Researcher: The target is a GNAT family acetyltransferase from Posidoniimonas corsicana, or possibly one domain of it: MGQAGLDGGDAGKRGRAVGTSSIDIRTLFDGEVAAAQELSNRIPDVFTAYLQERLPNFFEISEVVDPPREPRLAVGAYDEGRLVGAASVSVALGPDAWQEVRHDWDAIEERFTNHELGVYFTLLGDWNRALIGAPEGALFIHSLCVEPSHRGRGVGRRLVAGAIERLETAERGTLFMEVARRRGWRRFCEPLGFRTVRRTLSLSDRLQFGCWGVVLLKYESGDAARVFRAE

The starting design is an 88-residue minibinder: MREYFKLVEKANSPDLQVRLEALEALRQLAKKRGDEQVAAILAEAARTGKEGSPETNAALLKLFDEYHEVQTKIYEMMVETIREMRRQ

In silico complex, binder last:
């Protein structure tokens, strides 16, 4: 899902409608981003368990080496004032970005061994290259999560549609999304205007997501404006 | 093969920038070889109807462990090189 944002997205449950008119899709502001992160953290994540099994302090290292970047755009789904889903759009980093990222090398040298960092970069490298196939500088769905109680009701689709709408209003561009090859996410994304541009094969996808690869989807501004509006 | 030898020699260079670049190039070569081996295992499994079999999964896991060992060692050397560069 970004598989960094594979926090149990919309795929786990078929629809059981609970007043879809009560769900409101909004741009998230700075104070709301923390709530979206908390929502994402509460959702069970097989990927987190995989990383921590191989490197127990993976996320401690990640906070220093590759601290979270603010998304270019974040959208939230609200059910009577309660945040029940979120999607974030980020800018894809190139393979050399770790040399350009704002590392706190003094903290790194003091806290982590060469071996720990070696394992960390090995896991991160496989993960990022397998999951983030978008070209450097391109926009991509970094995170997409939906409360389990609201899955199967189209909330994930509305979050992605909301992100697309806002990109067409504020800045035009190309939006990428990665989905597991064996999941029905393509059926979910293609009506929104996404097209398949690449299929990947990765051992880490097999271990992380139970599939032999991911599909990179691409949206171009204007391709699905009619479908997008017809919702 | 000759290109590999040159990279190994450069990965031990006293010139830290040359060393770092050579280590990254070696890392990319190792990754490419690992990706090719994964593809070969999966292609054979597809041809023989053994996708997802215990035998195929065991081969992939063994390859995954070997790949991670090589990548980790190279990254360790790159991290050490960066640490040396920061001390200069």

Where do they meet?

Modeller: Mainly along the binder's third helix, which lies against the target's helical stretch from Asn114 to Asp126, with charged Asp106 and Glu109 at one end and hydrophobic Leu203, Leu207 and Trp212 at the other. All structures and binding effects here are computed, not measured.

Researcher: The first round makes G34A and V38M in the binder's second helix. Gly34 has no steady contact, and Val38 grazes target Leu203. What happens to binding?

Modeller: It probably improves. Ala34 only brushes Leu203, but Met38 packs against target Leu201, Ser202, Leu203 and Trp212. The longer side chain plausibly fills this greasy patch, while alanine may steady the helix. Both carry forward.

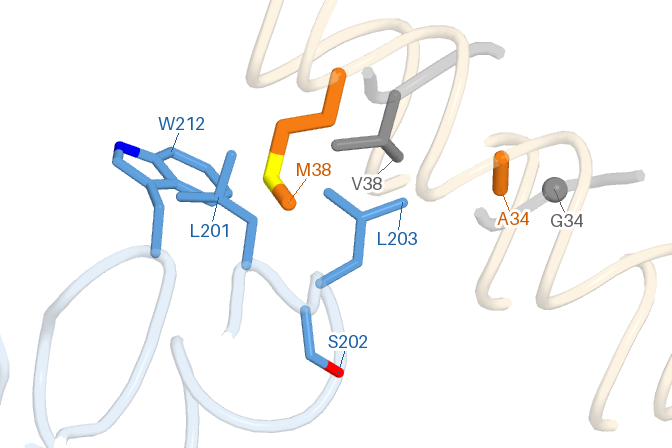
G34A and V38M near Leu201, Leu203 and Trp212, with old side chains gray, new ones orange and target residues blue. Here and below, any dashes link polar atoms that lie close in one sampled model; the text goes by what most predictions agree on, which may be fewer bonds.

Researcher: Binder Glu24 now hydrogen-bonds to target Trp127 and Asn128, near the like-charged Asp126, and binder Asp35 bonds to the target's Leu203 backbone. Do E24D and D35E make a better binder?

Modeller: No, a worse one is predicted. Neither new residue holds a steady contact. The charges are unchanged, so side-chain length may matter.

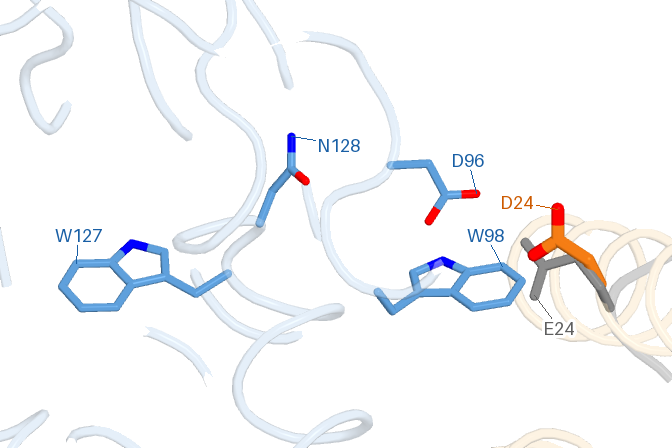
E24D with target Trp127 and Asn128.

Researcher: Binder Asp65 forms a salt bridge with target Arg54, and Val79 sits against target Trp105, Asn114, Leu117 and Phe121. Would adopting D65N and V79K improve our hit?

Modeller: No, the prediction is a large setback. The binder docks differently, with Asn65 unpartnered and Lys79 bonding to target Val101 and His103. A charge probably suits valine's largely hydrophobic seat poorly, and the salt bridge goes too.

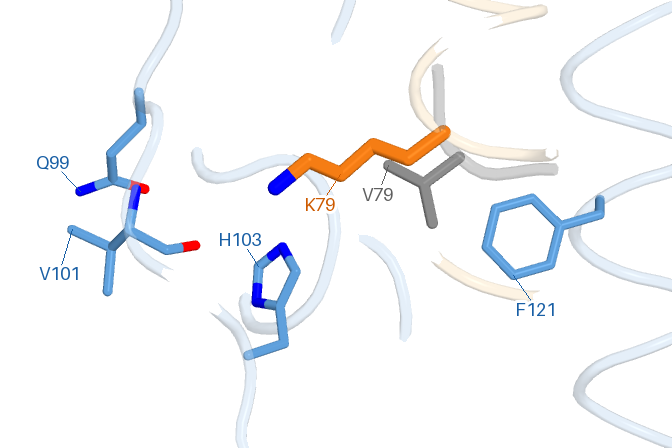
V79K near target Val101, His103 and Phe121, with the old binder laid onto the new pose.

Researcher: Binder Ala34 brushes target Leu203, while Arg83 rests on target Glu109 and hydrogen-bonds to Asn114 and the Phe112 backbone. What happens to affinity with A34R and R83Q?

Modeller: Predicted affinity falls sharply, and no reliable binding arrangement emerges. Glutamine lacks arginine's reach and charge, which may matter, but the bulk added at 34 could also contribute.

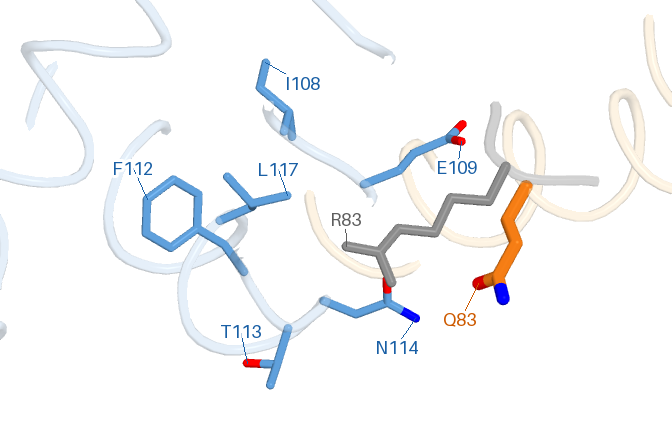
R83Q near target Glu109, Phe112 and Asn114, with the variant laid onto the earlier pose.

Researcher: E24I replaces the binder's link to target Trp127 and Asn128, and L60F changes a leucine resting on target Trp212. Is affinity enhanced?

Modeller: No, it is predicted to diminish. The binder shifts, Ile24 grazes target Gln99, and Phe60 lies against Leu203 instead. Lost hydrogen bonds or the larger ring could be responsible.

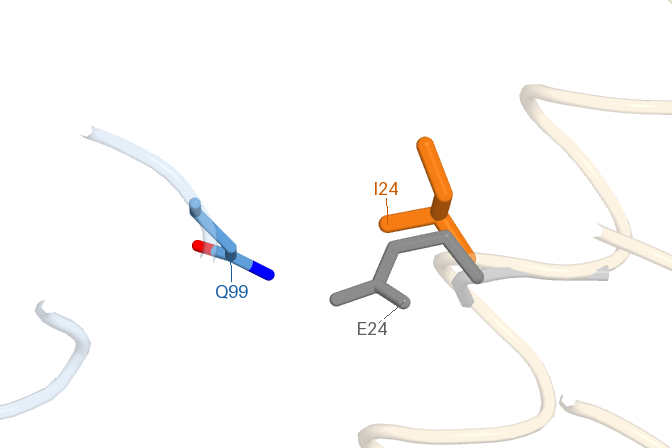
E24I beside target Gln99, with the old binder laid onto the new pose.

Researcher: Binder Lys31 lightly touches target Gly125, Ser202 and Ser204, and Glu76 packs and hydrogen-bonds with target His115. Would K31R with E76Q bind better or worse?

Modeller: Much worse, by prediction. Arg31 lies against target Arg129, like charge against like. Gln76 touches Asn114 and His115 but loses the hydrogen bond. Either change might cost binding.

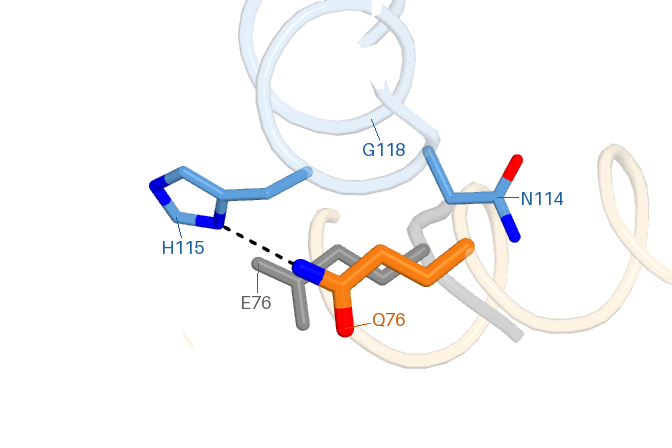
E76Q with target Asn114 and His115.

Researcher: Binder Gln28 hydrogen-bonds to target Asp126, and His68 leans on target Thr122. What do Q28K and H68Q do to binding?

Modeller: It probably stays level. Lys28 has no steady partner, but Gln68 bonds to target Tyr50 and Asp126, perhaps offsetting that loss. The best design so far stays.

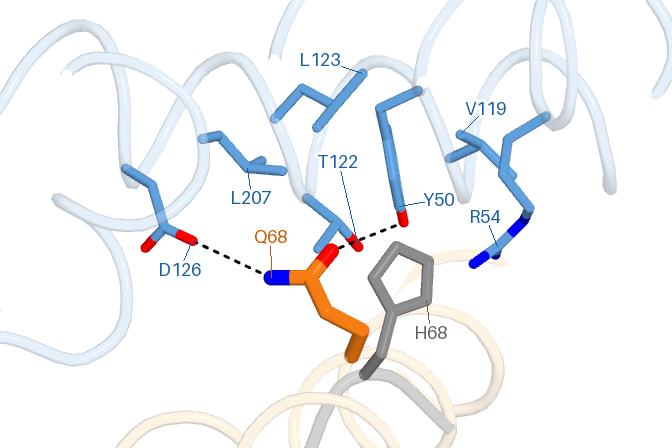
H68Q among target Tyr50, Thr122 and Asp126.

Researcher: R27Q alters the binder's salt bridge to target Asp126, and H68S its contact with Thr122. Is this a better binder?

Modeller: No, it is predicted to be far worse. The pose moves, Gln27 finds no lasting partner, and Ser68 hardly reaches Thr122. Serine may be too small, since the previous round also loses that salt bridge yet holds level.

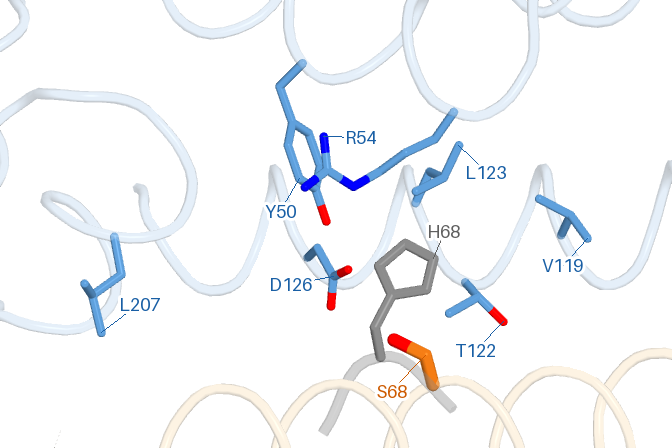
H68S among target Tyr50, Thr122 and Asp126.

Researcher: Binder Leu63 touches target Leu203. Tyr75 covers target Gly118, Phe121, Thr122 and Trp127, also bonding to the Trp127 backbone. Would switching to L63Y and Y75I help?

Modeller: No, a major setback is expected. The binder shifts, Tyr63 has no steady contact, and Ile75 keeps only Gly118 and Phe121. Isoleucine probably cannot cover as much surface as the ring, though both positions lose packing.

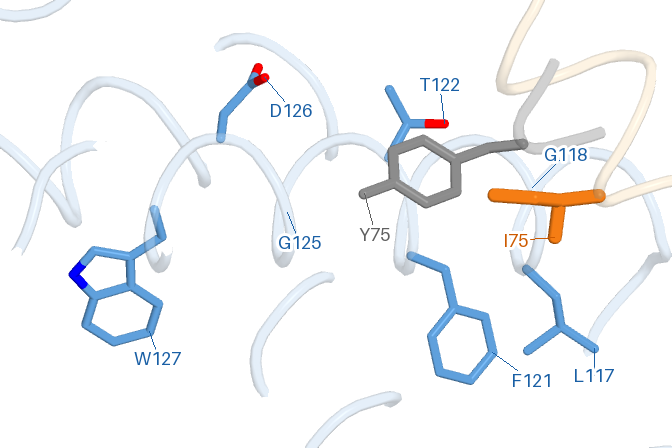
Y75I with target Gly118, Phe121, Thr122 and Trp127.

Researcher: Y75H changes that same tyrosine, and E76H the glutamate bonded to target His115. What happens to affinity?

Modeller: Computed affinity drops steeply, with no dependable pose. Without contacts to inspect, I can only infer that histidines replace the broad ring and the acid poorly.

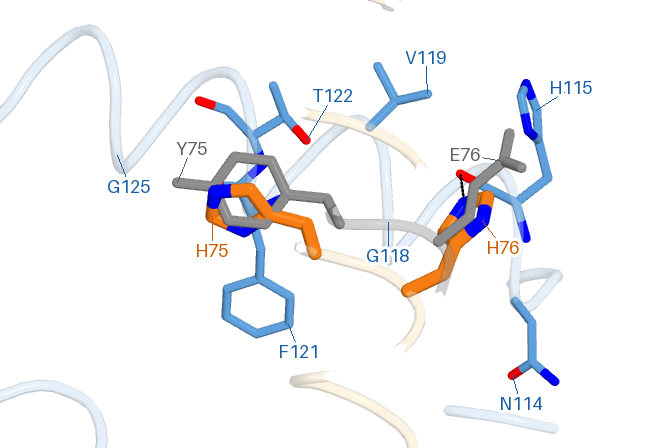
Y75H and E76H near target His115, Phe121 and Thr122.

Researcher: Binder Arg86 lies on target Trp105 and forms salt bridges with Asp106 and Glu109. Does R86H, with E24L at the link to target Trp127 and Asn128, enhance affinity?

Modeller: No, it is predicted to be greatly diminished. His86 keeps Trp105 but neither salt bridge, and Leu24 just skims target Gln99. The acidic pair likely wants a long, positive partner, although position 24 loses bonds too.

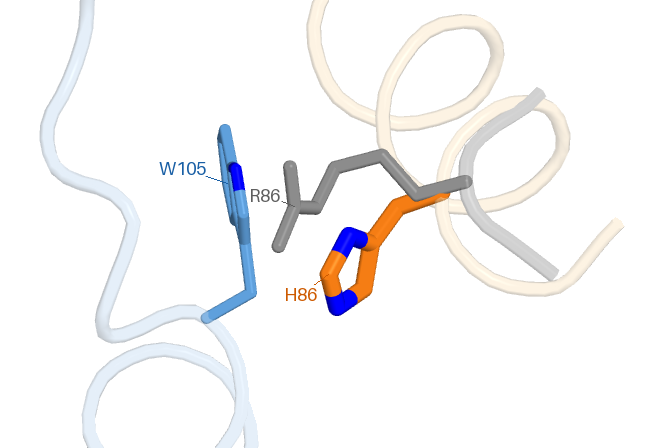
R86H beside target Trp105, with the old binder laid onto the new pose.

Researcher: Binder Ala34 grazes target Leu203, and Phe64 packs against Leu203 and Leu207. Would A34D with F64L bind better or worse than the best design so far?

Modeller: Neither; the prediction is about the same, and they are not kept. Both retain their predecessors' contacts, suggesting that hydrophobic packing at 64 needs no ring.

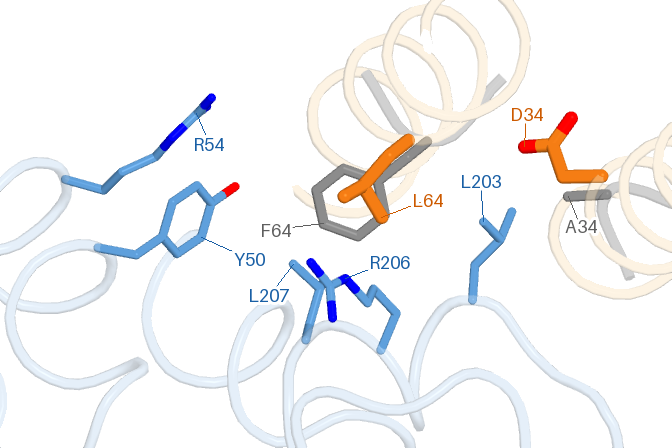
A34D and F64L near target Leu203 and Leu207.

Researcher: E24F and E76M replace the binder's acids bonded to target Trp127 and Asn128, and to His115, respectively. What happens to binding?

Modeller: It probably deteriorates severely, and no trustworthy pose appears. Neither hydrophobic side chain can reproduce glutamate's hydrogen bonds, a possible cause.

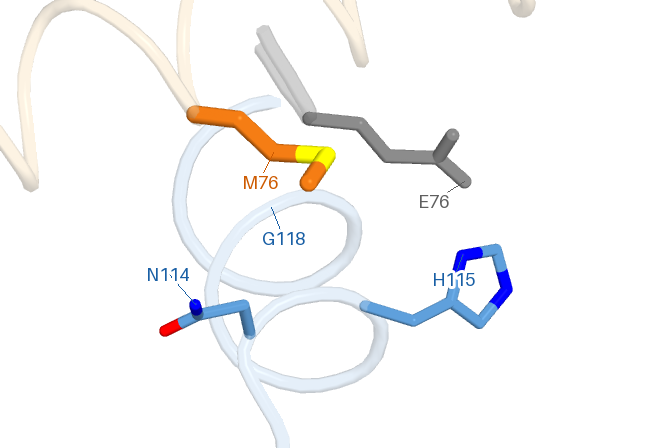
E76M near target Asn114 and His115.

Researcher: Binder Leu60 contacts target Trp212, and Glu76 holds target His115. Do L60K and E76D give a better binder?

Modeller: No, a weaker one is expected. It docks another way, with Lys60 unengaged and Asp76 bonded to target Trp105. Lysine may suit the hydrophobic patch poorly, and aspartate may be too short for His115.

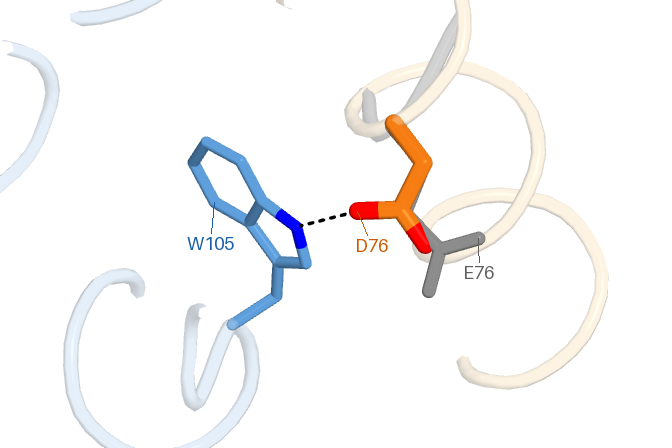
E76D beside target Trp105, with the old binder laid onto the new pose.

Researcher: Binder Ile82 touches target Trp105 and Trp127, and Arg83 engages Glu109, Phe112 and Asn114. Would taking I82M and R83T improve our hit?

Modeller: No, it is a predicted setback. Met82 keeps only Trp127. Thr83 bonds to Glu109 but loses Phe112 and Asn114, probably for lack of reach.

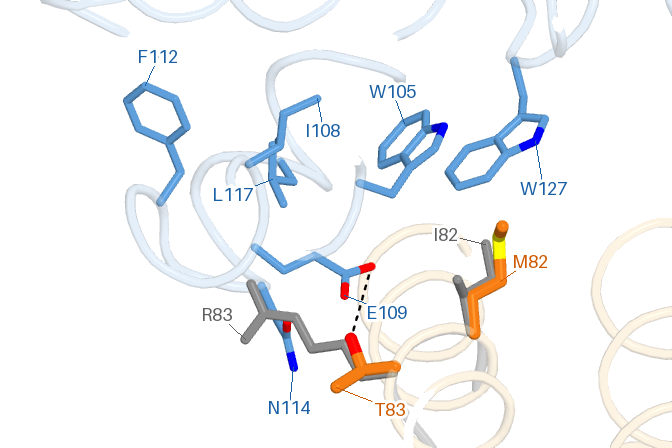
I82M and R83T among target Trp105, Glu109, Asn114 and Trp127.

Researcher: Binder Lys31 skims target Gly125, Ser202 and Ser204, and Gln71 rests on target Thr122. What happens to affinity with K31Q and Q71M?

Modeller: Predicted affinity rises, and both are kept. Gln31 packs and hydrogen-bonds with target Arg129, while Met71 stays on Thr122. The pose shifts, bringing binder Asn57 and Leu60 onto target Leu207 and breaking the bonds from Glu24 to Asn128 and Arg27 to Asp126. Neutral glutamine plausibly suits Arg129 better than lysine or arginine, though methionine's packing may also help.

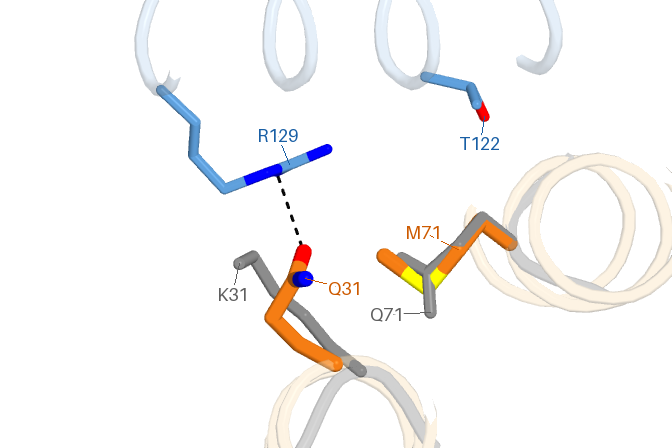
K31Q and Q71M with target Arg129 and Thr122, with the old binder laid onto the new pose.

Researcher: Which design is best overall?

Modeller: The one carrying K31Q, G34A, V38M and Q71M, predicted to bind far better than the start, with a confidently modelled interface: MREYFKLVEKANSPDLQVRLEALEALRQLAQKRADEQMAAILAEAARTGKEGSPETNAALLKLFDEYHEVMTKIYEMMVETIREMRRQ

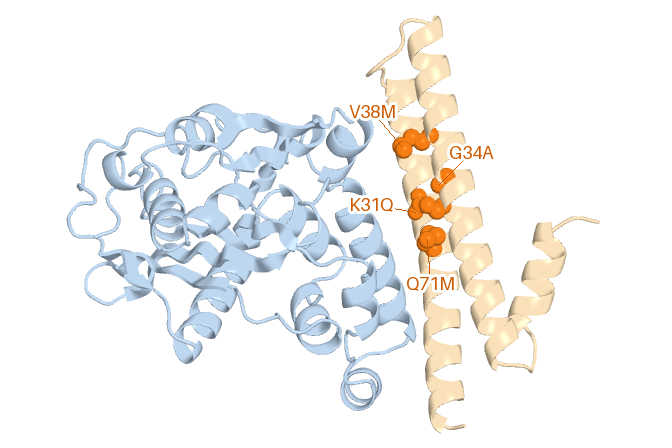
The final complex, with the target pale blue, the binder pale orange and side chains that differ from the start as orange spheres.

Researcher: What does this target want from a binder?

Modeller: Substitutions come in pairs, so individual preferences are inferences. The predictions favor preserving the binder's third helix: broad Tyr75 and hydrophobic Val79 over target Phe121, Thr72 bonded to Thr122, Glu76 on His115, Ile82 on Trp105, and long, positive Arg83 and Arg86 toward Asn114, Glu109 and Asp106. They also favor hydrophobic residues at binder positions 60 and 64 against target Leu207, histidine or glutamine at 68 near Asp126, and a neutral hydrogen-bonding residue at 31 facing Arg129.

Methionines at 38 and 71 accompany the predicted gains, though Met38 has no steady contact in the final pose. Every variant replacing Glu24 fares worse, yet its bonds also vanish there, leaving its role uncertain. The predictions argue against charges in hydrophobic seats, positive residues facing target Arg129, and shortening the side chains that make the third helix's polar bonds at 76, 83 and 86.